# Side-chain swaps in a minibinder for the ribonuclease P protein

The target is the protein component of ribonuclease P from Alphaproteobacteria, and the binder is a 92-residue miniprotein.

Target sequence: MIQPPPRTTLPTLKKRAEFLAVAKGGRSSRRAFVMQAAASEDGPRIGYTVTKKTGNAVERNRIRRRFRAAVRAAAEQARSDVDYVLVGRRGALSAEFGDLVREIGQCLARAPLSGGDAPRPRHHRKRPAPGHPEQRRGGSDRRSETSSE

Starting binder: MSEKEKKEILKILEAIAREYSKIANKLYNIITKINEKLNKAIKYFKKKGDKKTAKKLEKLQKKVNKYFDKLIEKVALKYAEVLRLIEEVKKQ

The site is mostly helical. It includes the target's Arg62, Arg65, Arg66, Arg68 and Arg72, the nonpolar Val58, Ala69, Ala73, Phe97 and Val101, and Glu76, Glu96 and Gly98. The binder meets it with two helices.

All structures and binding effects here are computed predictions, not laboratory measurements. Each mutant is compared with its parent, the best design up to that point.

## K22R

Judged against the parent, K22R makes no difference to predicted binding. Neither lysine nor arginine at this position in the binder's first helix holds a steady contact with the target, and the charge is conserved. Lys22 stays.

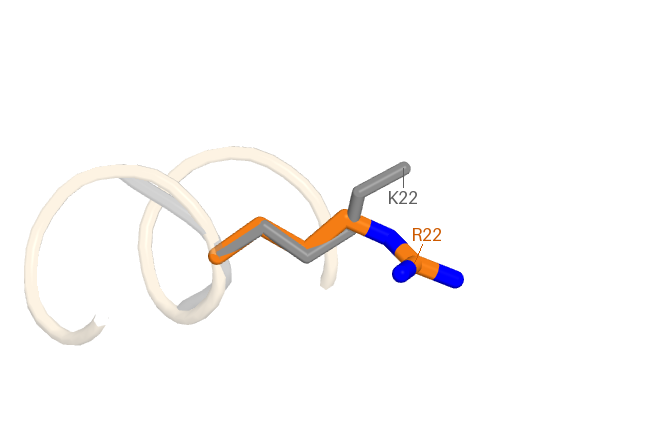
K22R is shown with the old side chain in gray and the new in orange; target residues, blue in these close-ups, are too distant to appear here. Throughout, dashed lines are the polar contacts of just the one model drawn; some don't hold up in repeat predictions, and the text doesn't count them.

## Y28D

With Y28D in place, the binder is predicted to far outperform the parent. Tyr28, in the first helix, lies against the target's Arg65, Arg66 and Phe97 and makes a backbone hydrogen bond to Arg62. Aspartate gives up Phe97 but forms salt bridges with all of those arginines.

Nearby, the binder's Thr32 moves its hydrogen bond from Arg62 to Arg65, while its Asn65 and Asp69 lose their polar links to Arg65. A compact negative charge probably suits this positive cluster much better than an aromatic ring does. This mutant becomes the parent.

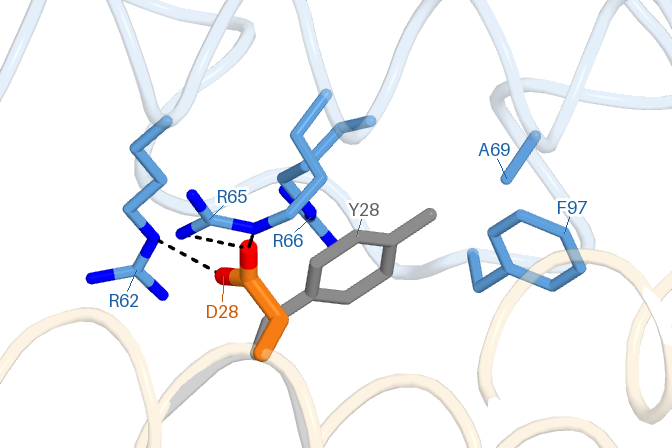
Y28D is shown with the target's Arg62, Arg65, Arg66, Ala69 and Phe97.

## N25K

Our model estimates that N25K diminishes binding. Asn25, a turn before Asp28, hydrogen-bonds to the target's Arg66 and Glu96, whereas lysine only grazes Glu96. The binder's Ser21 also loses its bond to the Gly98 backbone, and Ala24 leaves Phe97, although Asn65 and Asp69 regain their links to Arg65. The longer side chain may unsettle its neighbors. Asn25 stays.

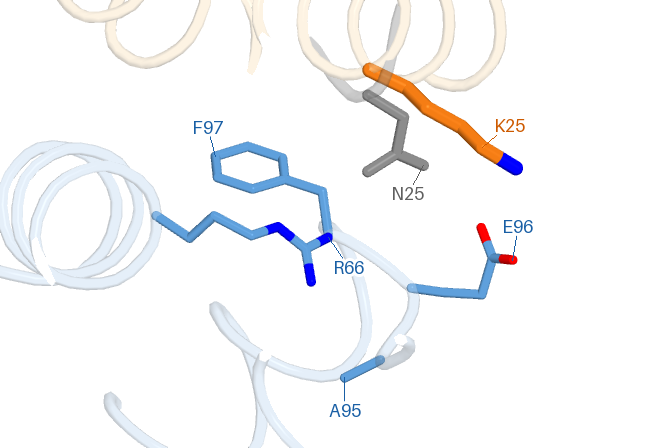
N25K is shown with the target's Arg66, Ala95, Glu96 and Phe97.

## A80I

I'd call A80I a heavy loser for predicted binding. Alanine and isoleucine at this second-helix position both rest on the target's Ala73. Farther away, Arg65 trades the binder's Thr32 for Asn65 and Asp69. These contacts hardly explain so large a drop, but a branched side chain may be too bulky where the helices meet. Ala80 stays.

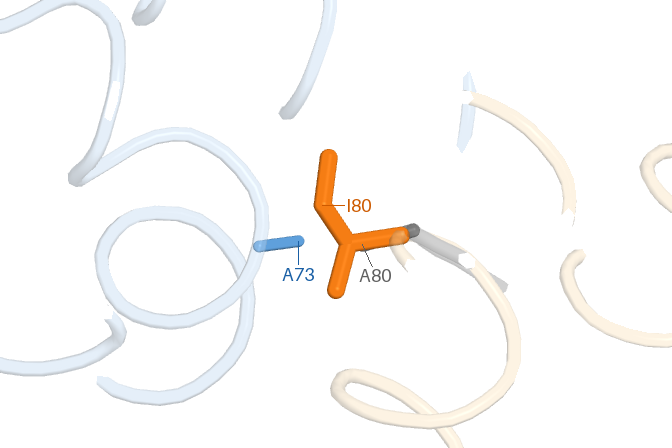
A80I is shown with the target's Ala73.

## A76D

For predicted binding, A76D is very harmful. Ala76, in the second helix, sits against the target's Ala69 and Phe97. With aspartate, the complex cannot be placed reliably, so its contacts are unknown. The likely problem is forcing a larger, charged group into a nonpolar spot, where it must shed water without a compensating partner. Ala76 stays.

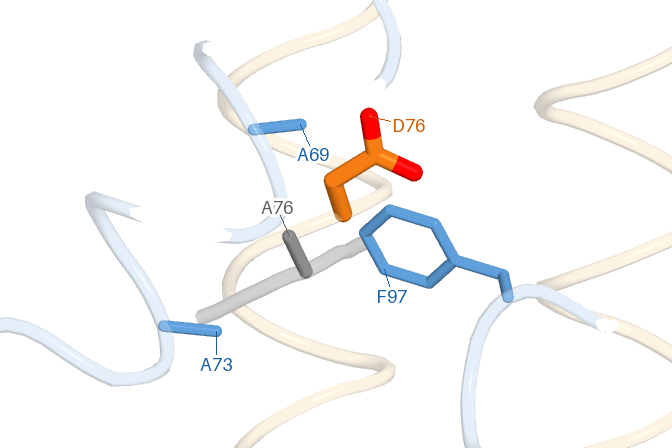
A76D is shown with the target's Ala69, Ala73 and Phe97.

## S21F

Relative to the parent, S21F confers much weaker predicted binding. Ser21, in the first helix, hydrogen-bonds to the backbone of the target's Gly98. Phenylalanine cannot, and leans on Glu96 and Phe97 instead. The binder also loses the Ala24 contact with Phe97 and the Asn25 bond to Glu96, suggesting that the ring crowds this patch. Ser21 stays.

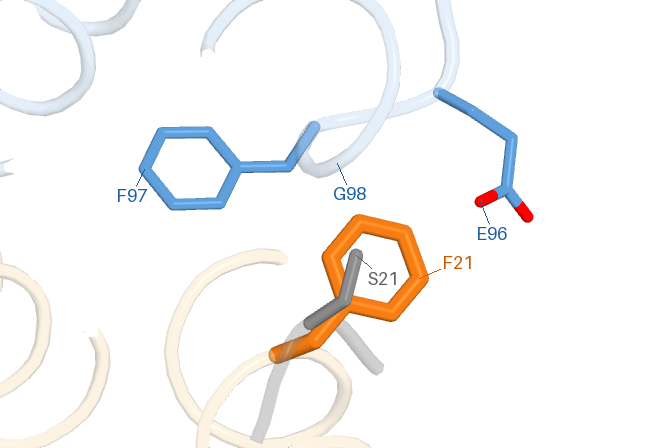
S21F is shown with the target's Glu96, Phe97 and Gly98.

## E73K

Carrying E73K, the binder is expected to match the parent. Glu73, in the second helix, lies along the target's Arg72 and forms a salt bridge with it. Lysine keeps the packing but puts like charges close together. The salt bridge evidently contributes little, perhaps because water screens it. Glu73 stays.

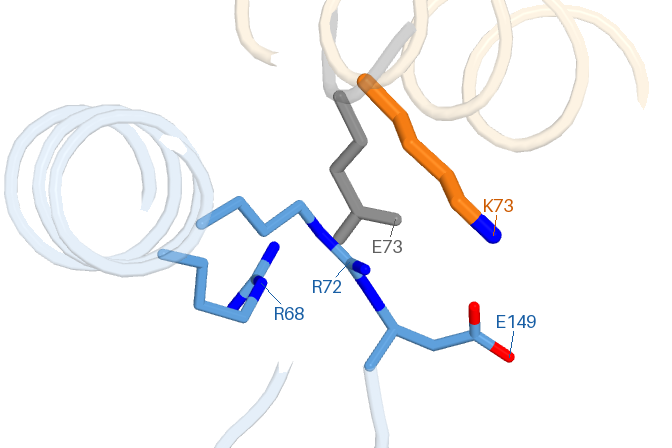
E73K is shown with the target's Arg68, Arg72 and Glu149.

## N25V

Our model estimates that N25V weakens binding. Asparagine's bonds to the target's Arg66 and Glu96 disappear, and valine finds no lasting contact. The binder's Arg84 gains packing against Glu76, but Asp28 stops packing on Arg66 and, as with lysine, Ser21 releases Gly98. The disturbance again extends beyond the swapped residue. Asn25 stays.

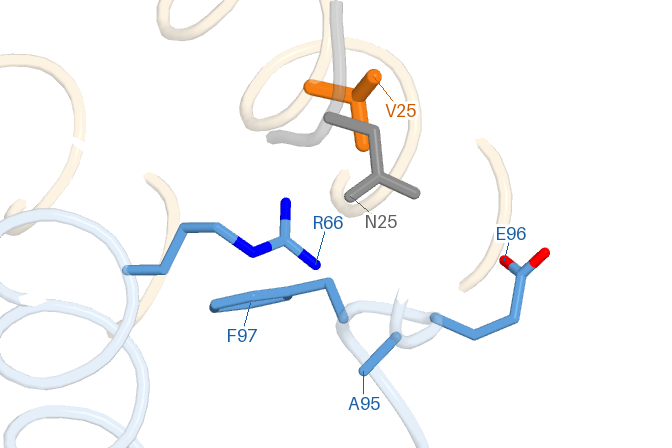
N25V is shown with the target's Arg66, Ala95, Glu96 and Phe97.

## N25I

I'd call N25I a major loss for predicted binding. Isoleucine replaces the hydrogen bonds to the target's Arg66 and Glu96 with glancing contact at Glu96 and Phe97, and the binder's Ser21 again loses Gly98. Branched bulk seems to fit poorly here, though the contacts do not show why isoleucine costs more than valine. Asn25 stays.

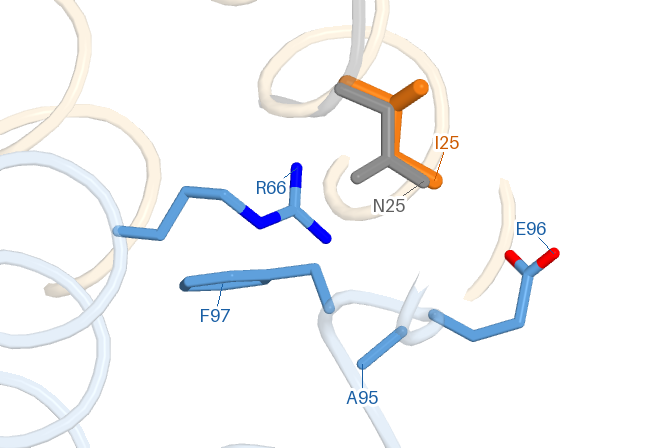
N25I is shown with the target's Arg66, Ala95, Glu96 and Phe97.

## I31D

For predicted binding, I31D is inconsequential. Ile31, in the first helix, rests against the target's Arg65. Aspartate keeps that contact and adds a salt bridge, while the binder's Thr32 regains a bond to Arg62. Because Asp28 already pairs with Arg65, another acid may have little to add. Ile31 stays.

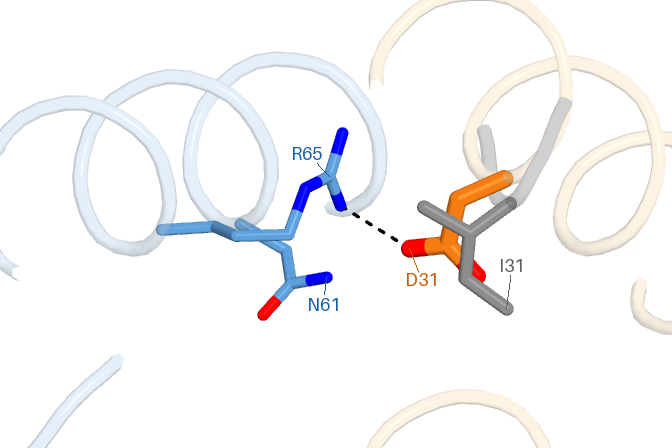
I31D is shown with the target's Asn61 and Arg65.

## N29D

Judged against the parent, N29D improves predicted binding. Asn29, next to Asp28, hydrogen-bonds to the target's Arg62, and aspartate turns that link into a salt bridge. The binder's Thr32 also bonds to Arg62, and Arg84 settles against Glu76. Since the two side chains are nearly the same shape, the added charge is the likely cause. The new parent carries Y28D and N29D.

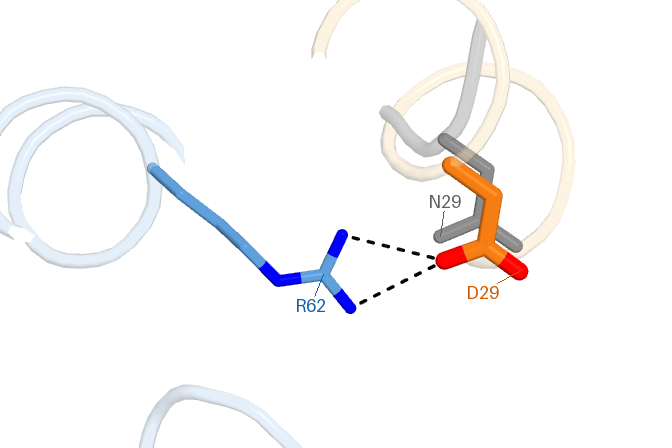
N29D is shown with the target's Arg62.

## N35S

With N35S in place, the binder is predicted to match the parent. Asn35, farther along the first helix, touches the target's Val58, and the smaller serine does too. This contact apparently has no need of the amide. Asn35 stays.

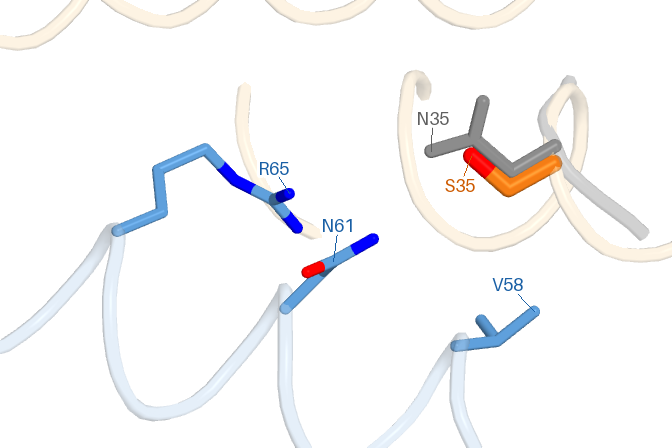
N35S is shown with the target's Val58, Asn61 and Arg65.

## E14R

Our model estimates that E14R leaves binding unchanged. Position 14, early in the first helix, has no persistent target contact with either side chain. It is probably too far from the target's arginines for a charge reversal to matter. Glu14 stays.

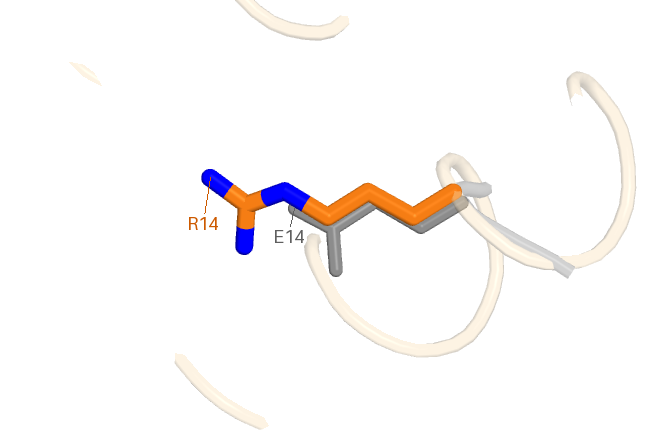
E14R is shown with no target residue close enough to draw.

## D28Y

I'd call D28Y a severe setback for predicted binding. Restoring tyrosine removes the salt bridges to the target's Arg65 and Arg66. The ring again lies against those residues and Phe97, with a backbone bond to Arg62, and Arg65 trades the binder's Thr32 for Asn65 and Asp69. Even with Asp29 present, these contacts do not appear to replace the charge at 28. Asp28 stays.

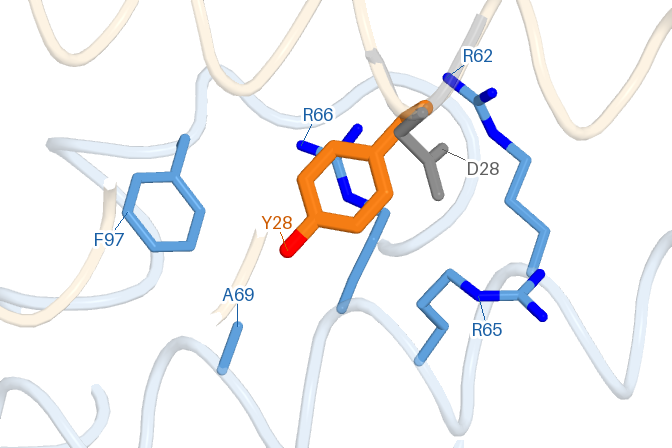
D28Y is shown with the target's Arg62, Arg65, Arg66, Ala69 and Phe97.

## I31V

For predicted binding, I31V makes no appreciable difference. Valine is one carbon shorter than isoleucine and still reaches the target's Arg65. Together with the aspartate result, this suggests a tolerant position. Ile31 stays.

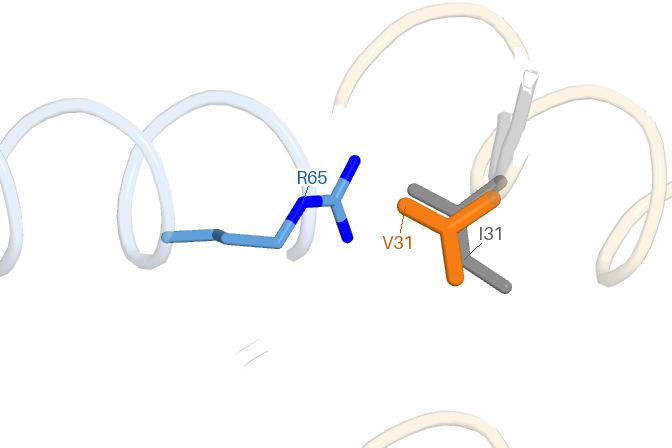
I31V is shown with the target's Arg65.

## N25G

Compared with the parent, N25G confers no change in predicted binding. Glycine loses asparagine's hydrogen bonds to the target's Arg66, Glu96 and Phe97 backbone, and the binder's Tyr79 slips off Phe97.

Those bonds therefore look dispensable, at least with Asp29 present. Unlike lysine, valine and isoleucine, glycine preserves the link from the binder's Ser21 to Gly98, so the earlier losses may owe more to poor fit than to missing asparagine bonds. Asn25 stays.

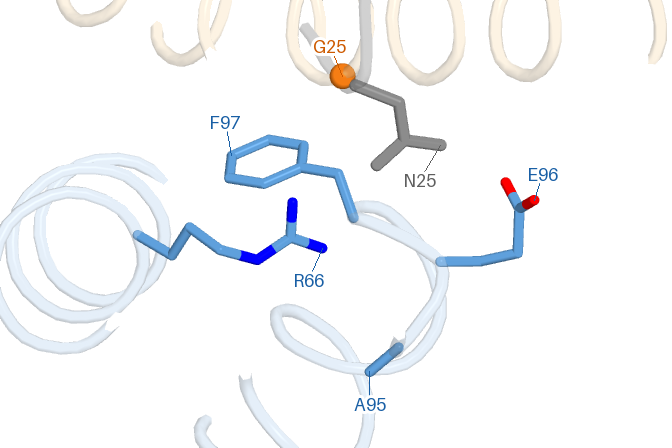
N25G is shown with the target's Arg66, Ala95, Glu96 and Phe97.

## S21Q

With S21Q in place, the binder is predicted to underperform the parent. Glutamine keeps serine's bond to the target's Gly98 backbone. However, the binder's Ala24 leaves Phe97, and Asn25 loses its bonds to Glu96 and the Phe97 backbone. As with phenylalanine, a larger side chain may hold the helix away from this patch. Ser21 stays.

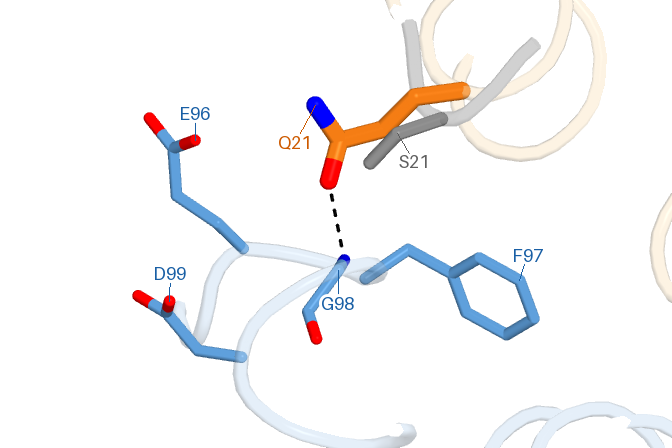
S21Q is shown with the target's Glu96, Phe97, Gly98 and Asp99.

## D69Y

Our model estimates that D69Y does not change binding. Asp69, in the second helix, touches the target's Arg65 and forms a salt bridge with Arg68. Tyrosine lies against both and hydrogen-bonds to Arg68, which may offset the lost charge pair. Asp69 stays.

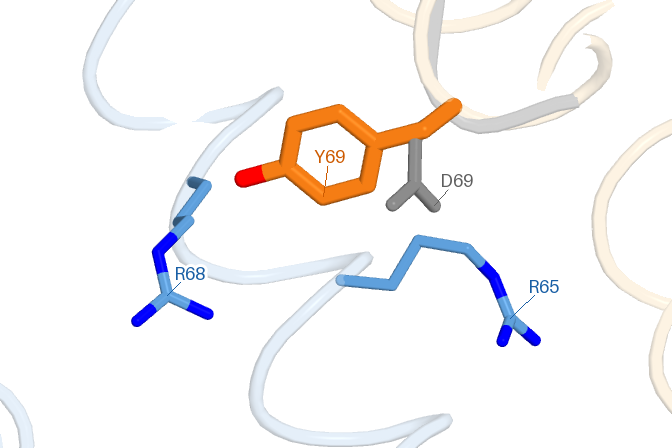
D69Y is shown with the target's Arg65 and Arg68.

## The resulting design

The best design carries Y28D and N29D. It is predicted to bind far better than the starting binder, and its interface is modeled with confidence.

Final binder: MSEKEKKEILKILEAIAREYSKIANKLDDIITKINEKLNKAIKYFKKKGDKKTAKKLEKLQKKVNKYFDKLIEKVALKYAEVLRLIEEVKKQ

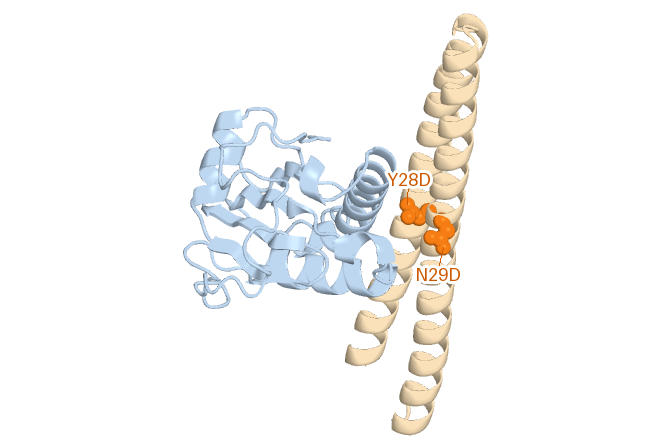
The final complex shows the target in pale blue and the binder in pale orange, with the Y28D and N29D side chains as orange spheres.

## What this target wants

The predictions favor negative charge facing the target's arginine cluster. The binder's Asp28, paired with Arg65 and Arg66, gives the largest gain, and Asp29 adds to it through Arg62. Not every salt bridge counts: adding one at binder position 31, or removing one at 69 or 73, changes little.

Elsewhere, the predictions favor small side chains. The binder's Ala76 suits the nonpolar surface of Ala69 and Phe97, Ala80 fits against Ala73, and Ser21 reaches the Gly98 backbone. Position 25 accepts asparagine or glycine. Binder residues Ala24, Thr32, Ile72, Tyr79 and Arg84 also line the interface, but their importance is untested.

The swaps to avoid, by these predictions, are tyrosine at 28, aspartate at 76, larger side chains at 21 and 80, and long or branched ones at 25. Positions 14, 22 and 35 tolerate the changes tried.